Interviewer: A lone tryptophan sits among the valines and charged side chains of this binding site, on translation initiation factor 5A from Pyrococcus horikoshii.

The target sequence: MGDKTKVQVSKLKPGRYIIIDDEPCRIVNITVSSPGKHGSAKARIEAVGIFDGKVRSIVKPTSAEVDVPIIDKKTAQVIAITPDTVQIMDMETYETFEVPIDTGVADEIRDQLKEGINVEYWETLGRIKIMRIKGEGE

The starting 72-residue minibinder: GEEEMREALEILKEVLVEMGMTMEEMEEVLAKLGMTVEEFLRKYPSANVESAEDARDYLYFVVLRLKAKAQQ

How do they meet?

Designer: Every structure and outcome here is computed, not measured. The binder's fourth helix lies across the target's strands. Its Phe61 rests against target Trp122, Arg26, Val48 and Ile50, while its Asp54 and Asp57 form salt bridges among target Arg26, Lys73 and Arg132. Each trial is compared with the parent sequence, meaning the best design so far.

Interviewer: What is the expected outcome of Ile11Ala/Val49Ala/Arg65Ala?

Designer: Probably improved binding, by prediction, so this becomes the parent sequence. Binder Arg65 lies against target Val28 and Val55 and pairs with target Glu46. Alanine only grazes the valines, and binder Lys69 takes over the salt bridge. Position 49 loses a faint touch on target Arg26, and position 11 has no steady contact. No single replacement can take the credit.

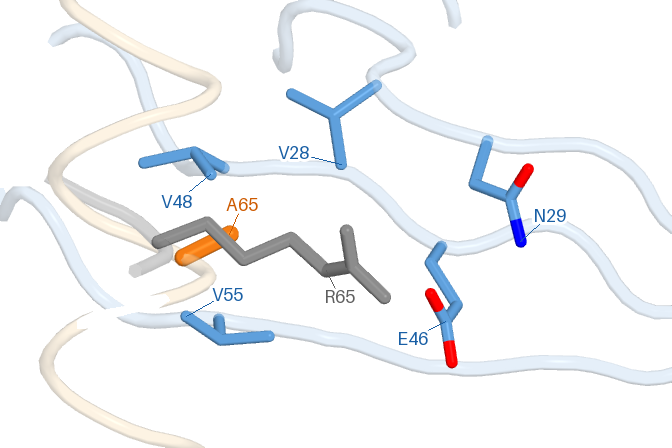
Arg65Ala, with the old side chain gray, the new one orange, and target residues including Val28, Glu46 and Val55 blue. Only one of the repeated predictions is pictured each time, with dashes for its possible hydrogen bonds; a bond that most other predictions lack is treated as absent in the text.

Interviewer: Would one anticipate Leu59Tyr binding less well?

Designer: No, far better binding is predicted, and it is carried forward. Neither side chain steadily touches the target, so direct contact doesn't explain it. Binder Tyr58 gains contact with target Val28, and binder Met19 with target Glu108, perhaps because the helices settle differently.

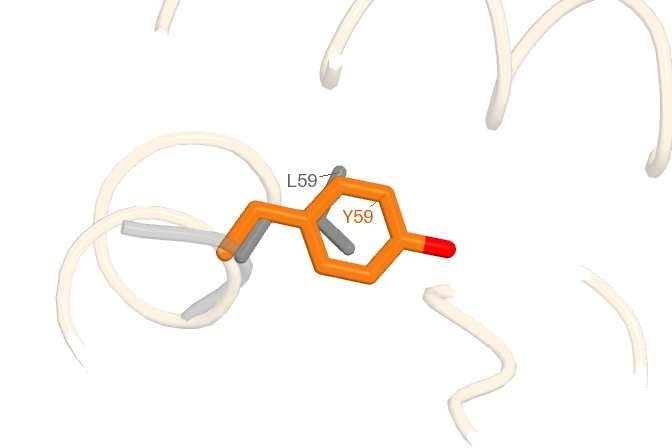
Leu59Tyr, with no target residue close enough to draw.

Interviewer: Real talk, is Met19Tyr/Asn48Gln bad news?

Designer: Yes, predicted binding suffers. The tyrosine keeps contact with target Glu108 and adds target Ile109 and a hydrogen bond to the target's Met131 backbone. The glutamine, in a loop, loses asparagine's hydrogen bond to the backbone of target Pro14. Either replacement could be responsible.

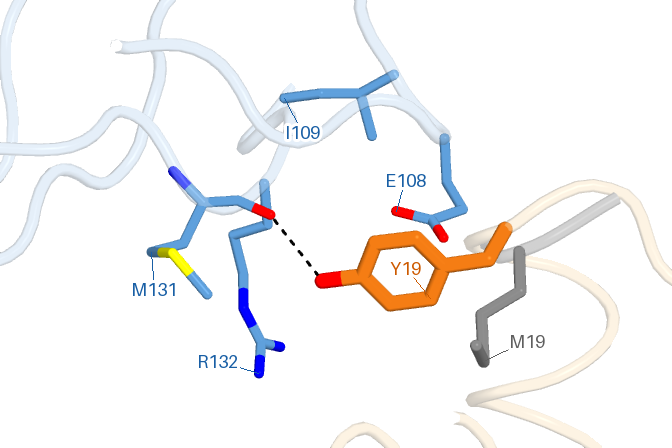
Met19Tyr beside target Glu108, Ile109 and Met131.

Interviewer: Would you call Tyr60Arg/Phe61Asn a stronger or weaker binder?

Designer: Weaker, as modelled. Arginine trades a hydrogen bond to target Glu108 for a salt bridge, but asparagine keeps only target Val48 of phenylalanine's partners. A small polar side chain probably covers that largely hydrophobic patch poorly.

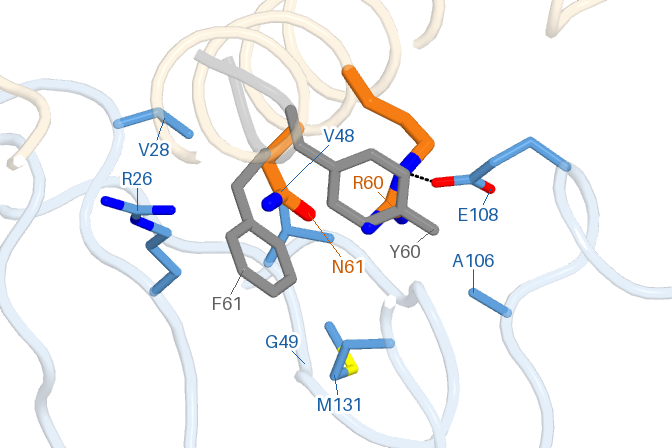
Tyr60Arg/Phe61Asn with target Arg26, Val48 and Glu108.

Interviewer: What should we expect from Asp54Val/Asp57Trp?

Designer: Greatly diminished binding is predicted. The aspartates' salt bridges to target Arg26, Lys73 and Arg132 disappear. The new tryptophan leans on target Trp122, Met131 and Arg132, but nonpolar bulk seems a poor substitute for charge pairing here.

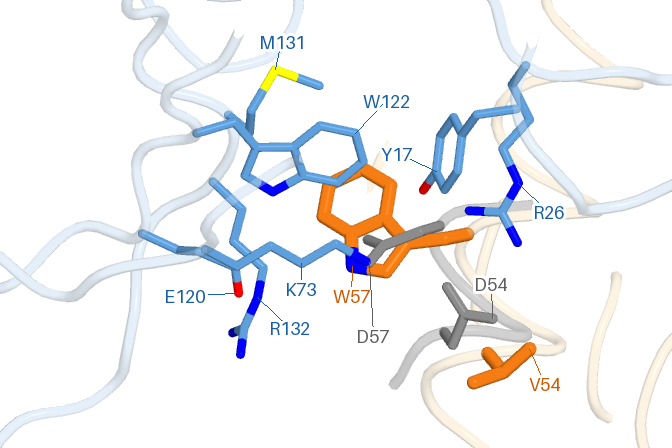
Asp54Val/Asp57Trp with target Arg26, Lys73, Trp122 and Arg132.

Interviewer: Is Tyr44Ile expected to bind less well than the parent sequence?

Designer: Yes, it is predicted to bind much less well. This loop tyrosine touches target Asn29, whereas isoleucine makes no steady contact. Binder Tyr58 also loses its hold on target Val28, suggesting that the loop's ring supports the neighboring interface.

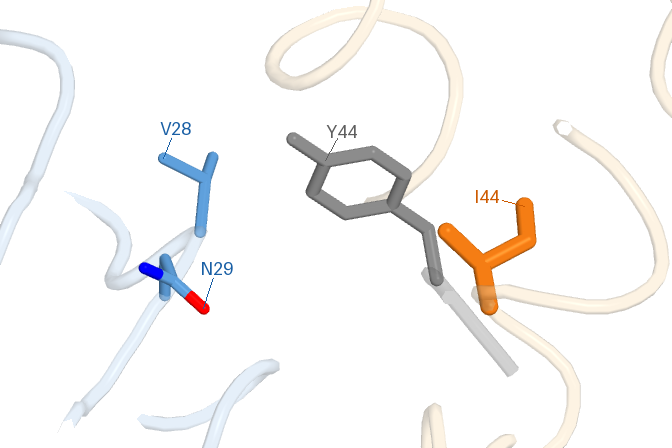
Tyr44Ile near target Val28 and Asn29.

Interviewer: Is Phe40Met/Gln71Ala bad news for binding?

Designer: No, mildly good news: predicted binding rises slightly, and both replacements join the parent sequence. These positions, in the third and fourth helices, have no steady target contact before or after, so the contacts offer no explanation.

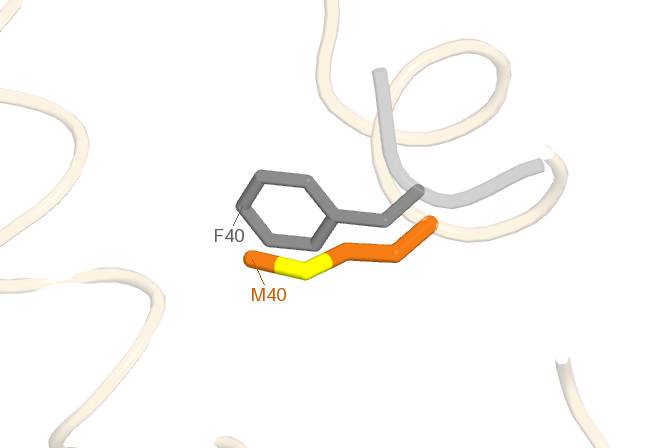
Phe40Met, with no target residue within drawing range.

Interviewer: With Glu18Gln/Glu28Arg/Leu30Ala, is the binder stronger or weaker?

Designer: Neither; the prediction is comparable, so the parent sequence stays. Glutamine in the first helix still touches target Arg132 but cannot form glutamate's salt bridge, which looks dispensable. The other replacements, in the second helix, don't engage the target.

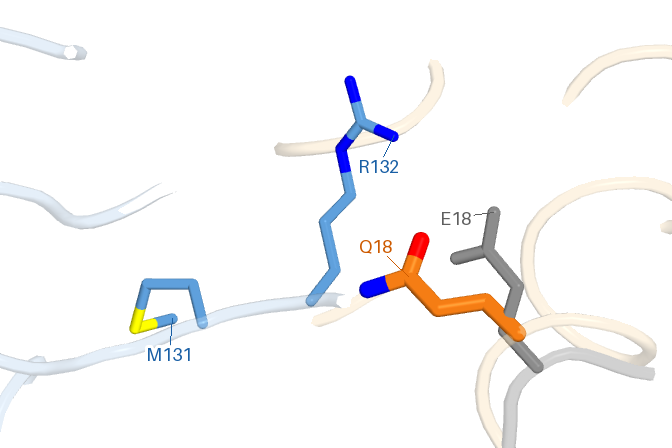
Glu18Gln beside target Met131 and Arg132.

Interviewer: What is the likely outcome of Glu18Gln/Phe61Val?

Designer: Probably diminished binding, as modelled. Glutamine turns to target Glu108, while valine reaches target Arg26, Val28 and Val48 but misses Ile50 and Trp122. Since Glu18Gln is tolerated in the previous trial, the missing ring is the likelier cause.

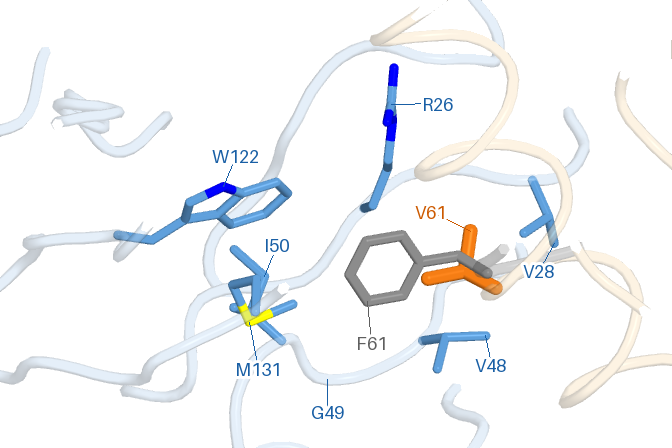
Phe61Val with target Arg26, Val48, Ile50 and Trp122.

Interviewer: Should Thr22Ser/Asn48Asp bind less well than the parent sequence?

Designer: No, comparable binding is expected, and it isn't kept. Aspartate gives up hydrogen bonds to target Pro14 and Arg16 for a salt bridge with target Lys13, possibly an even trade. Binder loop position 22 has no steady contact either way.

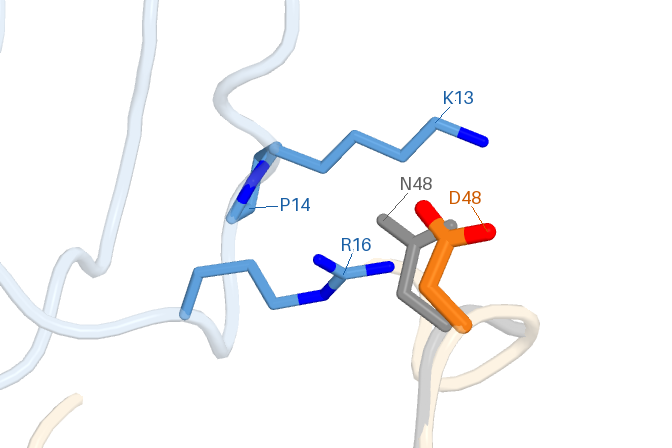
Asn48Asp near target Lys13, Pro14 and Arg16.

Interviewer: Frankly, does Ala11Ser/Met26Leu/Leu30Ala hurt?

Designer: Yes, binding is predicted to suffer. None of these residues steadily contacts the target, although binder Glu18 loses its salt bridge to target Arg132. Altered packing within the binder is possible, but the contacts don't settle it.

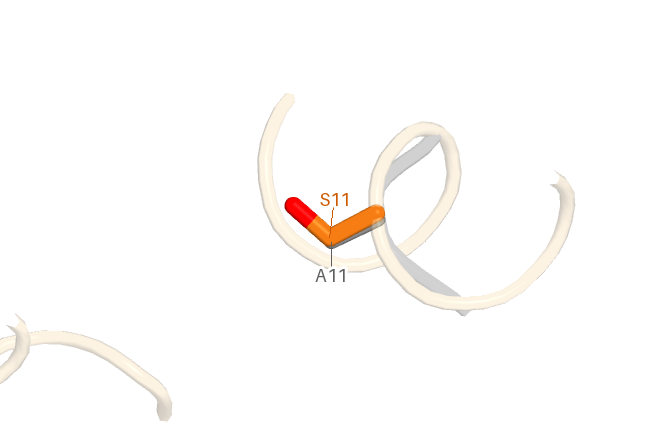
Ala11Ser, with no target residue near enough to show.

Interviewer: Would Glu18Gln/Leu30Ala/Phe61His make a stronger or weaker binder?

Designer: Neither; modelled binding is about level, and the parent sequence stands. Glutamine again touches target Arg132, and position 30 stays out of contact. Histidine loses target Ile50 but retains Arg26, Val48 and Trp122. Asparagine and valine both miss that tryptophan, so a flat ring that reaches it may be what counts.

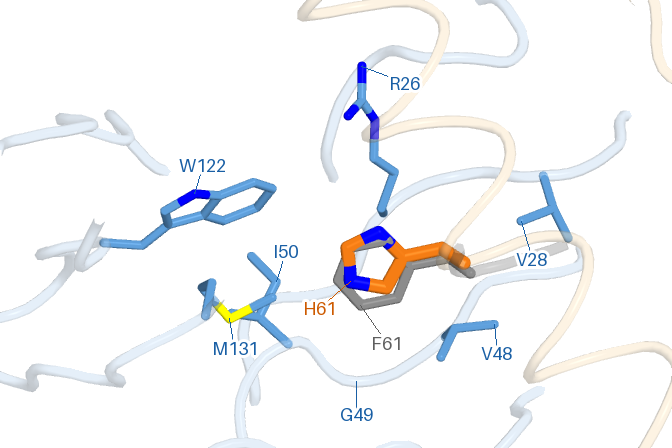
Phe61His with target Arg26, Val48, Ile50 and Trp122.

Interviewer: What do you expect of Asn48Gln/Arg56Trp/Ala68Tyr?

Designer: Diminished binding is expected. Tryptophan lies against target Arg132, and tyrosine against target Lys54 and Val55. However, position 48 loses its hydrogen bonds, and binder Asp54 and Asp57 lose salt bridges to target Arg26 and Arg132, respectively. The added bulk may disturb those pairings.

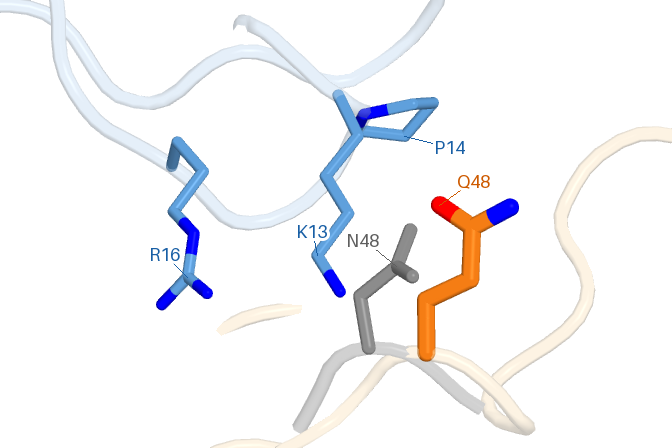
Asn48Gln beside target Lys13, Pro14 and Arg16.

Interviewer: Would one anticipate a loss of binding with Arg56Asp?

Designer: Yes, predicted binding is weaker, even though a like-charge encounter with target Arg132 becomes a salt bridge. Binder Glu18 loses its own bridge to that arginine, and the binder's loop contacts with target Asn29 and Lys13 go too. The new pair may shift the binder unfavorably.

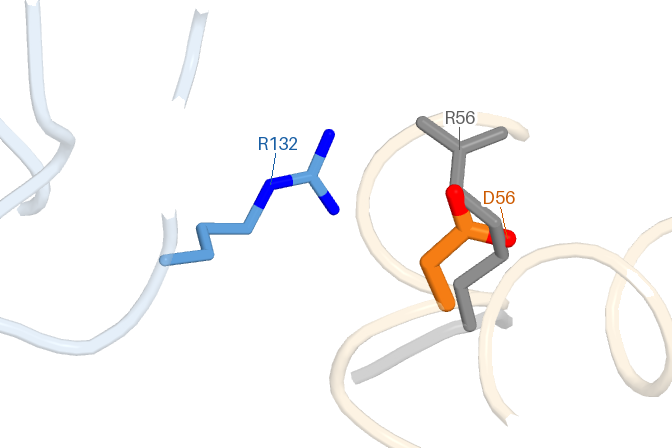
Arg56Asp next to target Arg132.

Interviewer: Real talk, is Ala65Val bad news?

Designer: Yes, computed binding suffers. Valine presses on target Val28 and Val55, which alanine merely brushes. But binder Tyr44 loses target Val28 and Asn29, and binder Leu64 loses target Val48. Together with the arginine result, this suggests that a small side chain lets the helix seat better.

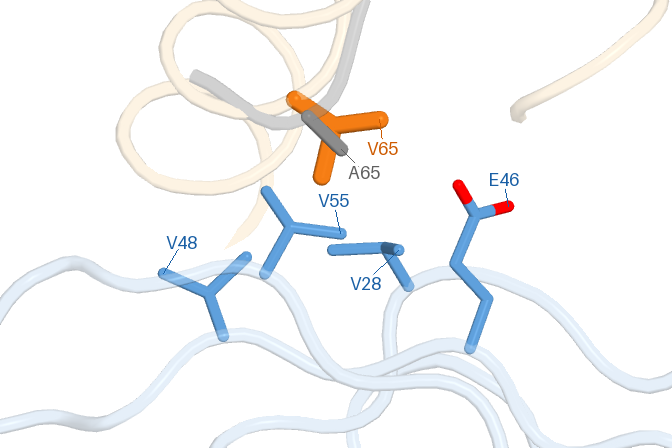
Ala65Val among target Val28, Val48 and Val55.

Interviewer: Would you call Met19Arg/Asp54Tyr/Phe61Ile stronger or weaker?

Designer: Far weaker, by prediction. The binder cannot be placed reliably, so its new contacts are unknown. The replacements remove a methionine touching target Glu108, an aspartate pairing with target Arg26 and Lys73, and the ring against target Trp122. Their effects can't be separated.

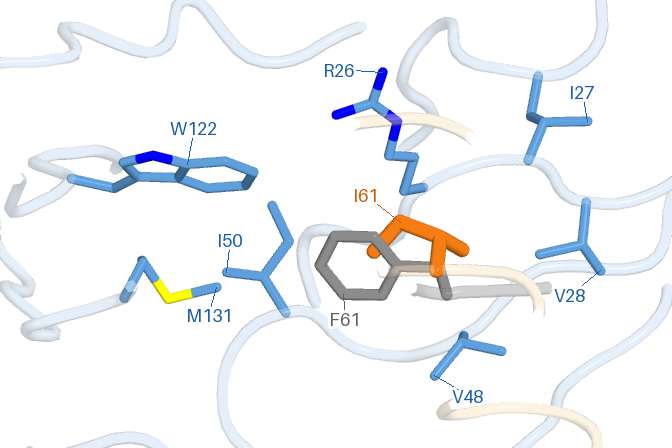
Phe61Ile with target Arg26, Val48, Ile50 and Trp122.

Interviewer: What is the expected outcome of Tyr58Phe?

Designer: Predicted binding is about unchanged, so tyrosine stays. Phenylalanine covers the same target residues, Pro14, Gly15 and Val28, without the hydrogen bond to that valine's backbone. The ring appears to matter more than the hydroxyl.

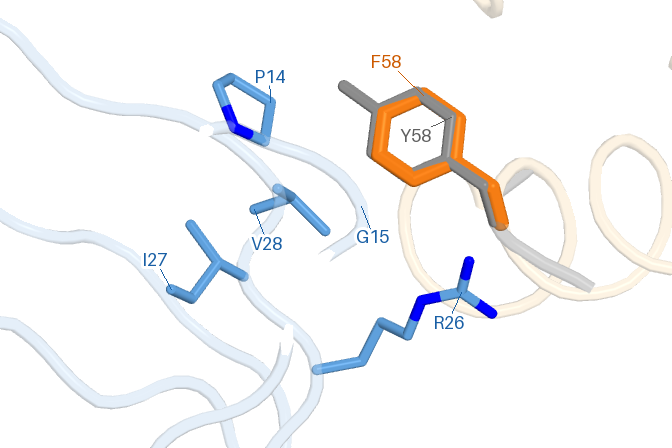
Tyr58Phe beside target Pro14, Gly15 and Val28.

Interviewer: Would you anticipate Asn48Trp binding less well?

Designer: No, comparable binding is predicted, and asparagine stays. Tryptophan rests on target Pro14, giving up the hydrogen bonds and the contact with target Lys13. With aspartate also tolerated, this position seems permissive, so the losses in the glutamine trials may come from the accompanying replacements.

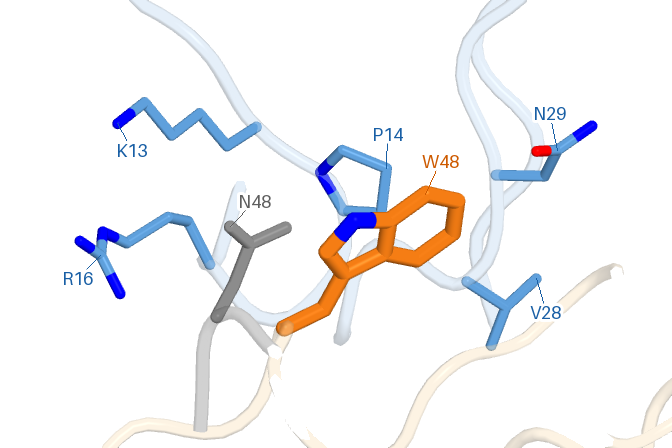
Asn48Trp near target Lys13, Pro14 and Arg16.

Interviewer: Which design comes out best overall?

Designer: The one carrying Ile11Ala/Phe40Met/Val49Ala/Leu59Tyr/Arg65Ala/Gln71Ala. It is predicted to bind far better than the start, with a confidently modelled interface.

Its sequence: GEEEMREALEALKEVLVEMGMTMEEMEEVLAKLGMTVEEMLRKYPSANAESAEDARDYYYFVVLALKAKAAQ

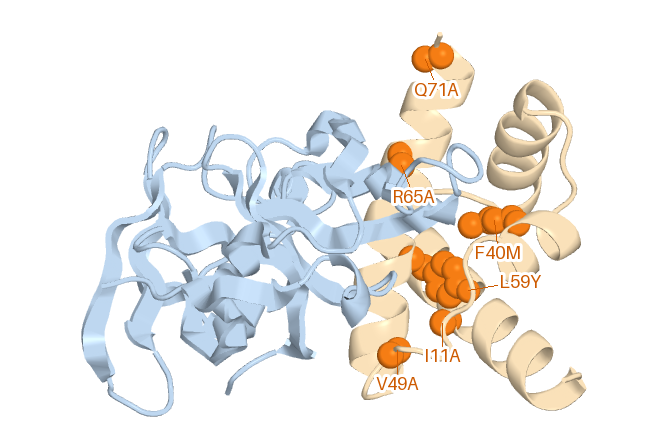
The whole final complex, with the target pale blue, the binder pale orange, and side chains that differ from the start as orange spheres.

Interviewer: So what does this target want from a binder?

Designer: The predictions favor a helix that offers rings and acids side by side. Binder position 61 suits phenylalanine or histidine, reaching target Val48 and Trp122. Position 58 takes tyrosine or phenylalanine against target Pro14, Gly15 and Val28, with binder Tyr44 alongside at target Val28 and Asn29. Aspartates at 54 and 57 meet the target's Arg26, Lys73 and Arg132. Alanine is favored at binder position 65, and tyrosine at 59 despite its lack of steady target contact, while position 48 allows variety.

They disfavor trading the rings at 44 or 61 for smaller nonaromatic side chains, making the aspartate pair hydrophobic, or putting valine at 65. An extra contact or salt bridge, as with aspartate at 56, can still lower predicted binding, so judge each replacement by what happens across the whole interface.